# Antibody Fv edits against a MerR-family transcriptional regulator

The starting design was an antibody Fv set against a largely helical surface of a MerR-family transcriptional regulator from the Terrabacteria group. No experimental measurements were used: all structures and binding effects are computational predictions.

Target sequence: MKTVNEVSKIAGISIRTLQYYDKIGLLKPSAYSESGYRLYGDEDLKVLQSILLFKALEFPLKEIKEIITSKHYSRNLKLKDKV

Starting Fv: VH: QVQLQQSGPELVRPGASVKMSCKASGYDLIYYAMHWVKQRPGQALEWIGMIFSLVNLITLNQKFRGKATLNVDKSSNTAYMQLSSLTSEDSAVYYCARQEILIFYWGQGTTLTVSS VL: DIQMTQSPASLSASVGETVTITCRASENIGNKLTWYQQKQGKSPQLLVYNANNLAEGVPSRFSGSGSGTQFSLKINSLQPEDFGGYFCQHGKGRRATFGGGTKLEVK

In silico complex, binder last:
Amino acid sequence: MKTVNEVSKIAGISIRTLQYYDKIGLLKPSAYSESGYRLYGDEDLKVLQSILLFKALEFPLKEIKEIITSKHYSRNLKLKDKV
Amino acid sequence: QVQLQQSGPELVRPGASVKMSCKASGYDLIYYAMHWVKQRPGQALEWIGMIFSLVNLITLNQKFRGKATLNVDKSSNTAYMQLSSLTSEDSAVYYCARQEILIFYWGQGTTLTVSS
Amino acid sequence: DIQMTQSPASLSASVGETVTITCRASENIGNKLTWYQQKQGKSPQLLVYNANNLAEGVPSRFSGSGSGTQFSLKINSLQPEDFGGYFCQHGKGRRATFGGGTKLEVK
């Protein structure tokens, strides 16, 4: 599990951006530390990579949210790295 | 490991069509944008277009509309580009490239020679 | 559409010299500029991403700098393996734009 600070450094985005993604339901942390800090797992990081790809392709955040939260997409995301 | 394996060299006559392939391994290609790029000998890279199969998105450079057609076969994890009405100006190396956010990861290239 | 103007188109230098290649963007692109090396007959190889970050395995004699509209690739103390092609890239949205390239030749 990684903190918002660690994810910010790895992904090259601001902590504020990650907090905003949580606020709008685009990417929510999977857990919280004992101190109440946001914690992100490996699946959350895969979702974040997809968000950043869609952002680079100039998809609006509303569309990105609709794509990544669809049942079909979420199921396929979990399978895409099996090979 | 992620790899892009492009089809072998092609020698074709003017007026014909050719279909070249880019087989992805180590990942499922429908979840990433795939770009195609042209490079004539000694010349700069020229962007042809992009296909993102998951969201049914194809974007072409206007210069290549009517020339290039992009497709994906999900079952074989392979991207295709067809070039039509070939002329000597189409003789070039053609690359496929996977977009990872803002960085391209390139295949080895397919050489096309259009000769009488 | 963003245009990338790369200079010089051709550059002659000797082993041990320091050279600089530049790219100018037609509008502000922040730090979203990538440098590639391309040897004759080979596919492009990543050198620098996000303007100034060296890719894994790239020698420290390479460095990138710049932001906004002006960007540079500097190669200190040229080695024989450094001769070849170089180009910049900016990806915007669903398109990619390449600089015209620089051919670095031994003097």

Residues are numbered sequentially along each chain, not by an antibody scheme.

The initial interface was mostly hydrophobic. Heavy-chain F52 lay against target L53, F54 and L57. Heavy-chain Y32 and Q99 also met target L53, while heavy-chain A33 met target L57. Heavy-chain Y31 and L54 rested on target Y73, and heavy-chain V55, L57 and I101 reached target I67, F59 and L52, respectively. Light-chain G93 and R94 hydrogen-bonded to the backbone of target A56 and L57, respectively, with R94 also lying against target L57 and F59.

Each mutant was built from and compared with the parent sequence, meaning the best design at that point.

## Heavy-chain D28N + Y31L

This mutant was far superior by the score and became the parent sequence. In CDR-H1, D28 had made no stable contact, whereas N28 hydrogen-bonded to the backbone of target N76, plausibly because an amide can donate to a carbonyl and a carboxylate cannot. L31 retained the tyrosine's contact with target Y73 and added N76 and L77. The pose shifted, bringing heavy-chain I30 against target N76 and giving heavy-chain L54 a backbone hydrogen bond to target H72. Neither edit could be credited alone.

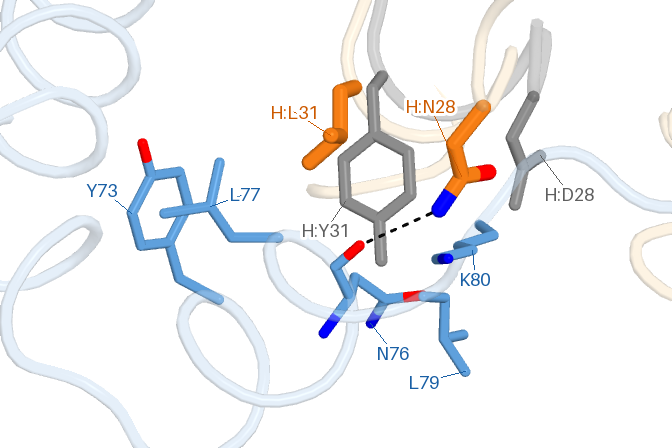
Heavy-chain Y31L + D28N beside target Y73, N76, L77 and K80, with old side chains in gray, new ones in orange and target residues in blue. Each close-up shows one of several predicted models, with close polar atoms joined by dashes; the text follows the consensus of the predictions, so the two can differ.

## Heavy-chain N28Q + I101F

Predicted binding was weaker. The longer Q28 touched target L79 instead of bonding to the N76 backbone. In CDR-H3, F101 extended beyond target L52 to I10, A11, L48 and Q49, with a backbone hydrogen bond to Q49. New contacts also formed elsewhere, but heavy-chain Y32, L54 and V55 lost target L53, F54 and I67, respectively, suggesting that the added reach came at the expense of central packing.

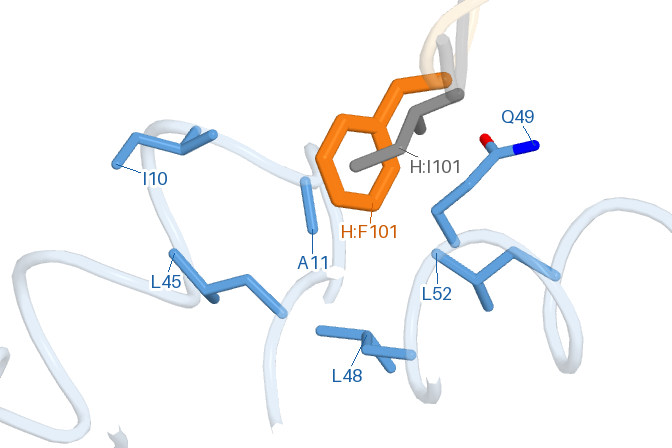
Heavy-chain I101F near target I10, A11, L48, Q49 and L52, with the old binder laid onto the new pose.

## Heavy-chain Y27E + V55W

The calculation strongly disfavored this pair, and the mutant could not be placed reliably on the target. Y27 had only grazed target D81, while V55 in CDR-H2 had fitted against target F54 and I67. Tryptophan may have been too bulky there, although the new charge at heavy-chain position 27 could also have contributed.

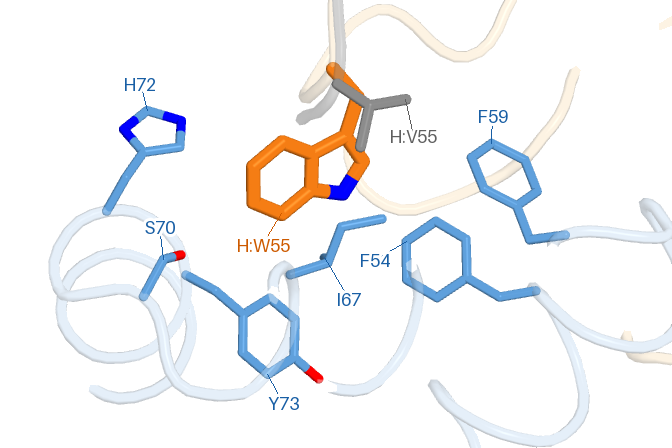
Heavy-chain V55W with target F54, F59, I67, H72 and Y73.

## Heavy-chain L54F + light-chain R94Y

The result was far inferior by the score. The new phenylalanine kept the leucine's contacts with target F54, H72 and Y73 and added I67, but lost the backbone hydrogen bond to H72. Light-chain Y94 lay against target A56 and L57, giving up the arginine's hydrogen bond and its contact with target F59. Heavy-chain V55 and L57 also lost target I67 and F59, respectively, so the two rings appeared to disturb neighboring packing.

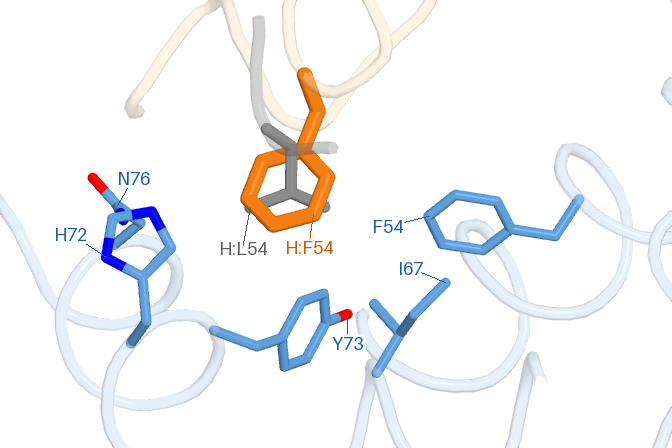
Heavy-chain L54F among target F54, I67, H72, Y73 and N76.

## Heavy-chain A33P

This edit was favored by the calculation and was carried forward. In the parent sequence, A33 only brushed target L53 and L57; proline packed against both. Its compact ring probably filled a small hydrophobic gap and may have stiffened CDR-H1. Heavy-chain L31 gained target K80, while heavy-chain Y32 left target L53.

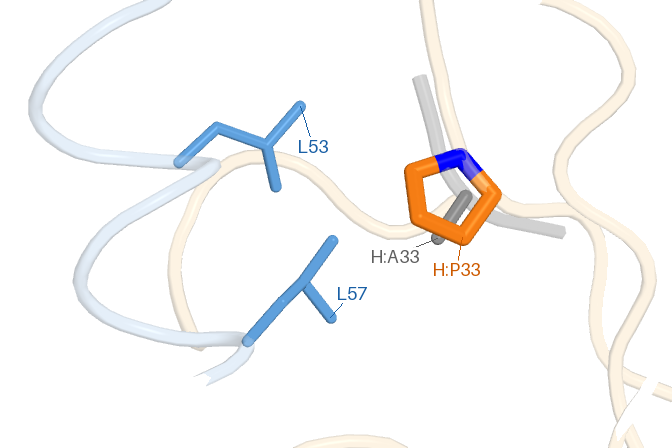
Heavy-chain A33P beside target L53 and L57.

## Heavy-chain L54W + light-chain R94Y

Predicted binding was much weaker. The tryptophan contacted target S50, F54, I67 and I68, abandoning Y73 and the backbone bond to H72. Light-chain Y94 touched target L57, F59 and K80 but lacked the arginine's hydrogen bond. The pose moved, and despite some new contacts, heavy-chain N28 and I30 both lost target N76. Accommodating the larger rings may have pulled CDR-H1 out of position.

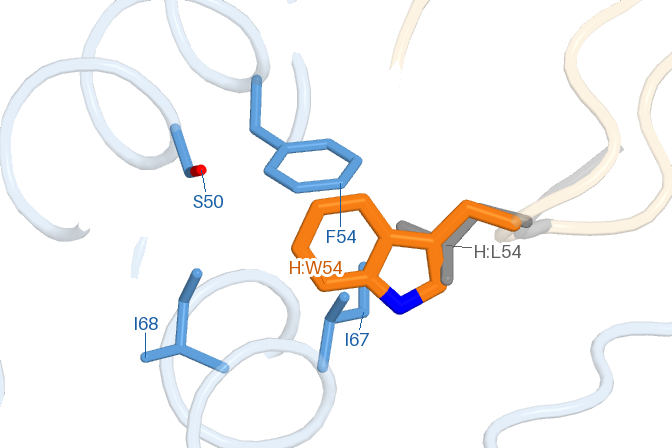
Heavy-chain L54W near target S50, F54, I67 and I68, with the old binder laid onto the new pose.

## Heavy-chain I101A

The alanine mutant was far inferior by the score and had no dependable pose. I101 had rested on target L52, which a methyl group would struggle to reach. As the only edit, it suggested that this hydrophobic contact helped anchor CDR-H3.

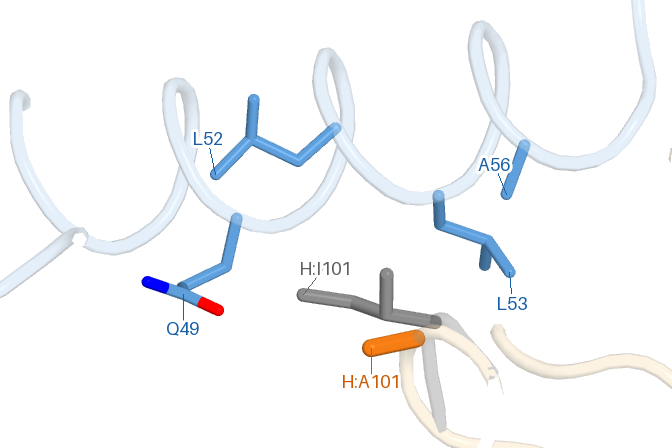
Heavy-chain I101A near target Q49, L52, L53 and A56, with the mutant laid onto the earlier design's pose.

## Heavy-chain Y27E + I101Q

The calculation disfavored this combination. Heavy-chain position 27 stayed peripheral, the tyrosine grazing target V83 and the glutamate K80 and V83. Q101 replaced firm packing on target L52 with glancing contacts to Q49, L52, L53 and A56, and heavy-chain N28 lost target K80. A polar amide probably suited this mostly nonpolar patch poorly, though its effect was not isolated.

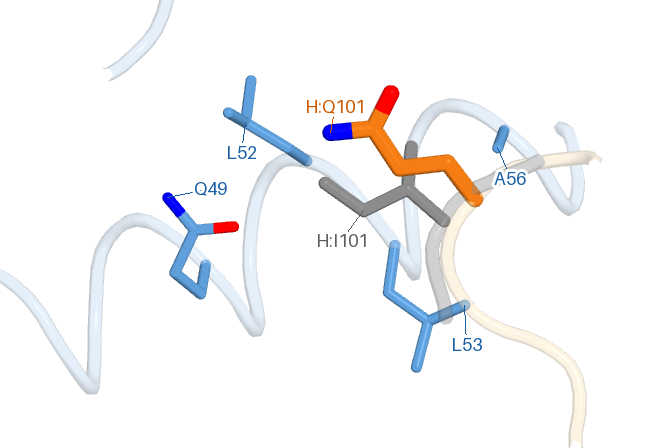
Heavy-chain I101Q with target Q49, L52, L53 and A56.

## Heavy-chain I30L + L54F

Predicted binding was weaker than for the parent sequence. L30 only skimmed target N76, against which isoleucine had packed. The phenylalanine kept target Y73 and touched I67, H72 and N76, but lost target F54 and the backbone bond to H72. Heavy-chain V55 picked up target F54, while heavy-chain N28 lost target K80. Both edits preserved hydrophobicity, pointing to shape as the likely problem.

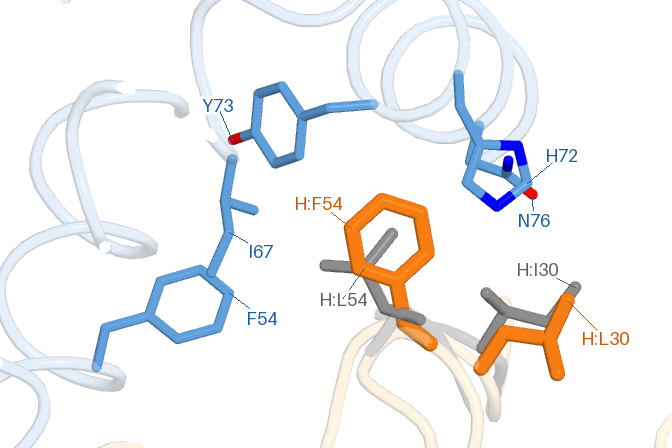
Heavy-chain L54F + I30L beside target F54, I67, H72, Y73 and N76.

## Heavy-chain L54W + Q99V

This mutant was strongly disfavored by the calculation. The tryptophan contacted target F54, Y73 and N76 without the backbone bond to H72, and the shorter V99 lost the glutamine's contact with target L53. CDR-H1 also rearranged: heavy-chain I30 and L31 gained target L79, but N28 lost target N76 and K80, and L31 lost target L77. Added bulk at one site and reduced reach at the other may both have mattered.

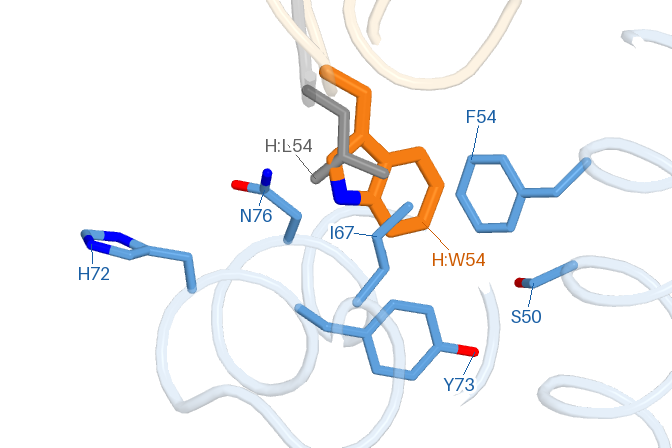
Heavy-chain L54W among target S50, F54, I67, H72, Y73 and N76.

## Heavy-chain L54S

Serine was inferior by the score. It made only marginal contact with target H72 and Y73, losing the leucine's packing and backbone bond. Heavy-chain V55 gained target F54, but heavy-chain N28 lost its bond to target N76 and its contact with K80. Together with the aromatic mutants, this suggested that the site suited a medium-sized aliphatic side chain.

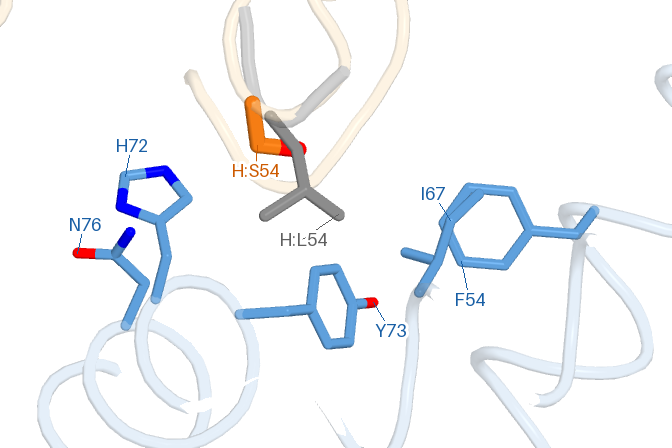
Heavy-chain L54S with target F54, I67, H72, Y73 and N76.

## Heavy-chain G26S

Predicted binding was essentially unchanged, and the parent sequence was retained. Glycine had scarcely touched target V83, and serine made no persistent contact, consistent with a position at the edge of the interface.

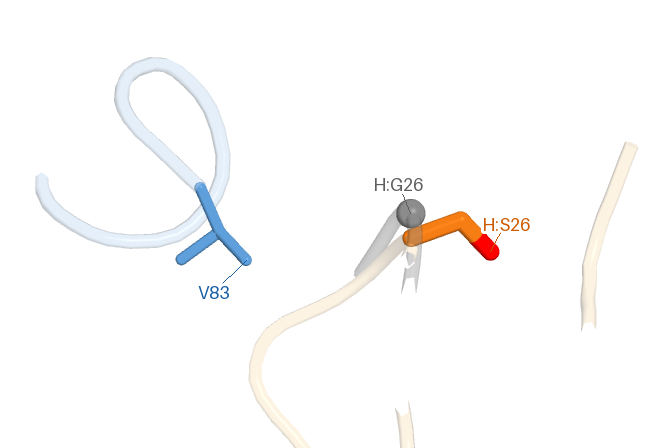
Heavy-chain G26S near target V83.

## Heavy-chain E100V + light-chain G91Q

Predicted binding was stronger, and both edits entered the parent sequence. Neither original residue had held a stable contact. Heavy-chain V100 packed against target Q49, while light-chain Q91 lightly touched target L57. Heavy-chain Y32 gained packing and a hydrogen bond with target Q49, and heavy-chain V55 gained target F54. In exchange, heavy-chain P33 and light-chain R94 lost target L57, including the arginine's hydrogen bond. Replacing a charge with a small nonpolar group may have let the Fv settle around target Q49, but the edits were not separated.

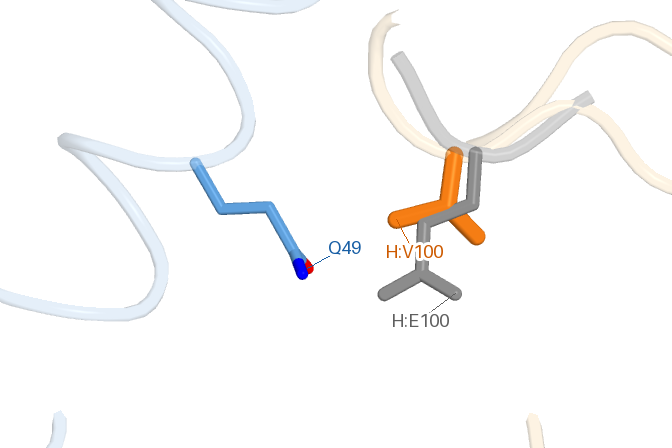
Heavy-chain E100V beside target Q49.

## Heavy-chain L31T + F52I

The pair was far inferior by the score. L31 had spanned target Y73, N76, L77 and K80, whereas threonine retained only N76. F52 had covered target L53, F54 and L57, whereas isoleucine merely grazed L57. Heavy-chain V100 lost target Q49, and light-chain G93 lost a backbone bond to target E58. Small gains elsewhere apparently could not offset shrinking two central side chains.

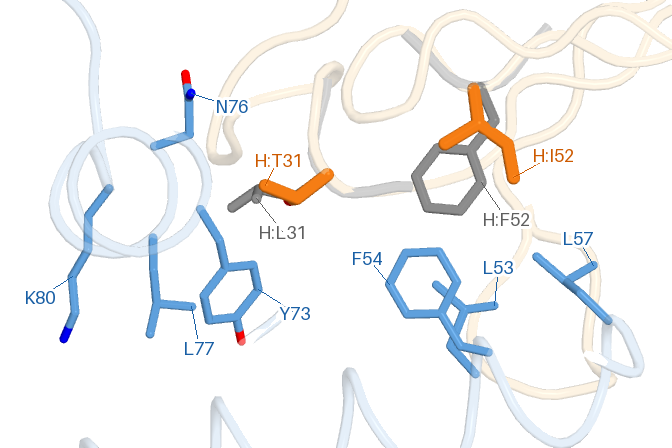
Heavy-chain L31T + F52I with target L53, F54, L57, Y73, N76, L77 and K80.

## Heavy-chain P33L

The calculation strongly disfavored leucine, and no trustworthy pose emerged. Proline had sat against target L53. Since both alanine and proline had been accommodated, leucine may have overfilled the space or altered the loop's shape.

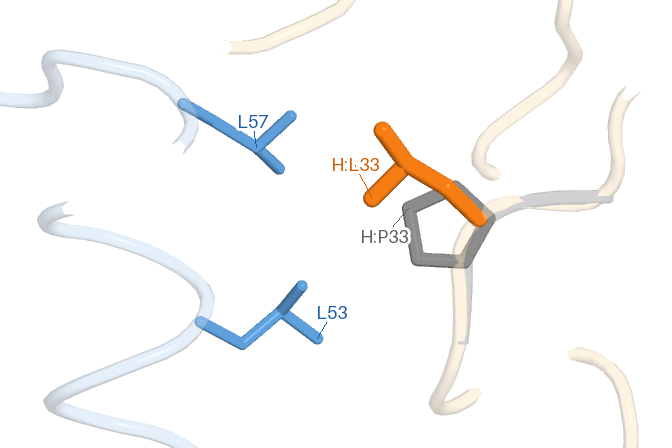
Heavy-chain P33L near target L53 and L57, with the mutant laid onto the earlier design's pose.

## The resulting design and the target's preferences

The best design carried heavy-chain D28N + Y31L + A33P + E100V and light-chain G91Q. It was far superior to the starting design by the score, and its interface was predicted with confidence.

Final Fv: VH: QVQLQQSGPELVRPGASVKMSCKASGYNLILYPMHWVKQRPGQALEWIGMIFSLVNLITLNQKFRGKATLNVDKSSNTAYMQLSSLTSEDSAVYYCARQVILIFYWGQGTTLTVSS VL: DIQMTQSPASLSASVGETVTITCRASENIGNKLTWYQQKQGKSPQLLVYNANNLAEGVPSRFSGSGSGTQFSLKINSLQPEDFGGYFCQHQKGRRATFGGGTKLEVK

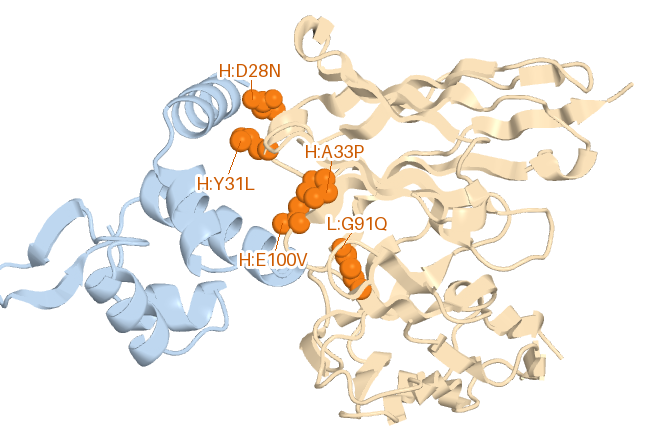
The whole final complex, with the target in pale blue, the binder in pale orange and side chains that differ from the start as orange spheres.

The predictions favored closely fitted hydrophobic cover across the target's helices: an aromatic heavy-chain F52 over target L53, F54 and L57, a compact heavy-chain P33 against target L53, and a branched heavy-chain I101 on target L52. Medium or small aliphatic side chains suited the flanks, with heavy-chain L31 on target Y73 and L77, heavy-chain L54 on target F54 and Y73, heavy-chain V55 on target F54 and I67, and heavy-chain V100 on target Q49.

The favored design added hydrogen bonds around this patch, from heavy-chain N28 to target N76, heavy-chain Y32 to target Q49 and K80, and through backbone links from heavy-chain L54 to target H72 and light-chain G93 to target E58.

The clearest changes to avoid, each disfavored on its own, were heavy-chain P33L, L54S and I101A. Pairs that put aromatic rings at heavy-chain positions 54, 55 or 101 or light-chain position 94, or that shrank heavy-chain L31 and F52, were also disfavored, with individual effects unresolved. Overall, the predictions favored side chains sized to their sites over larger ones that reached more of the target but disturbed their neighbors.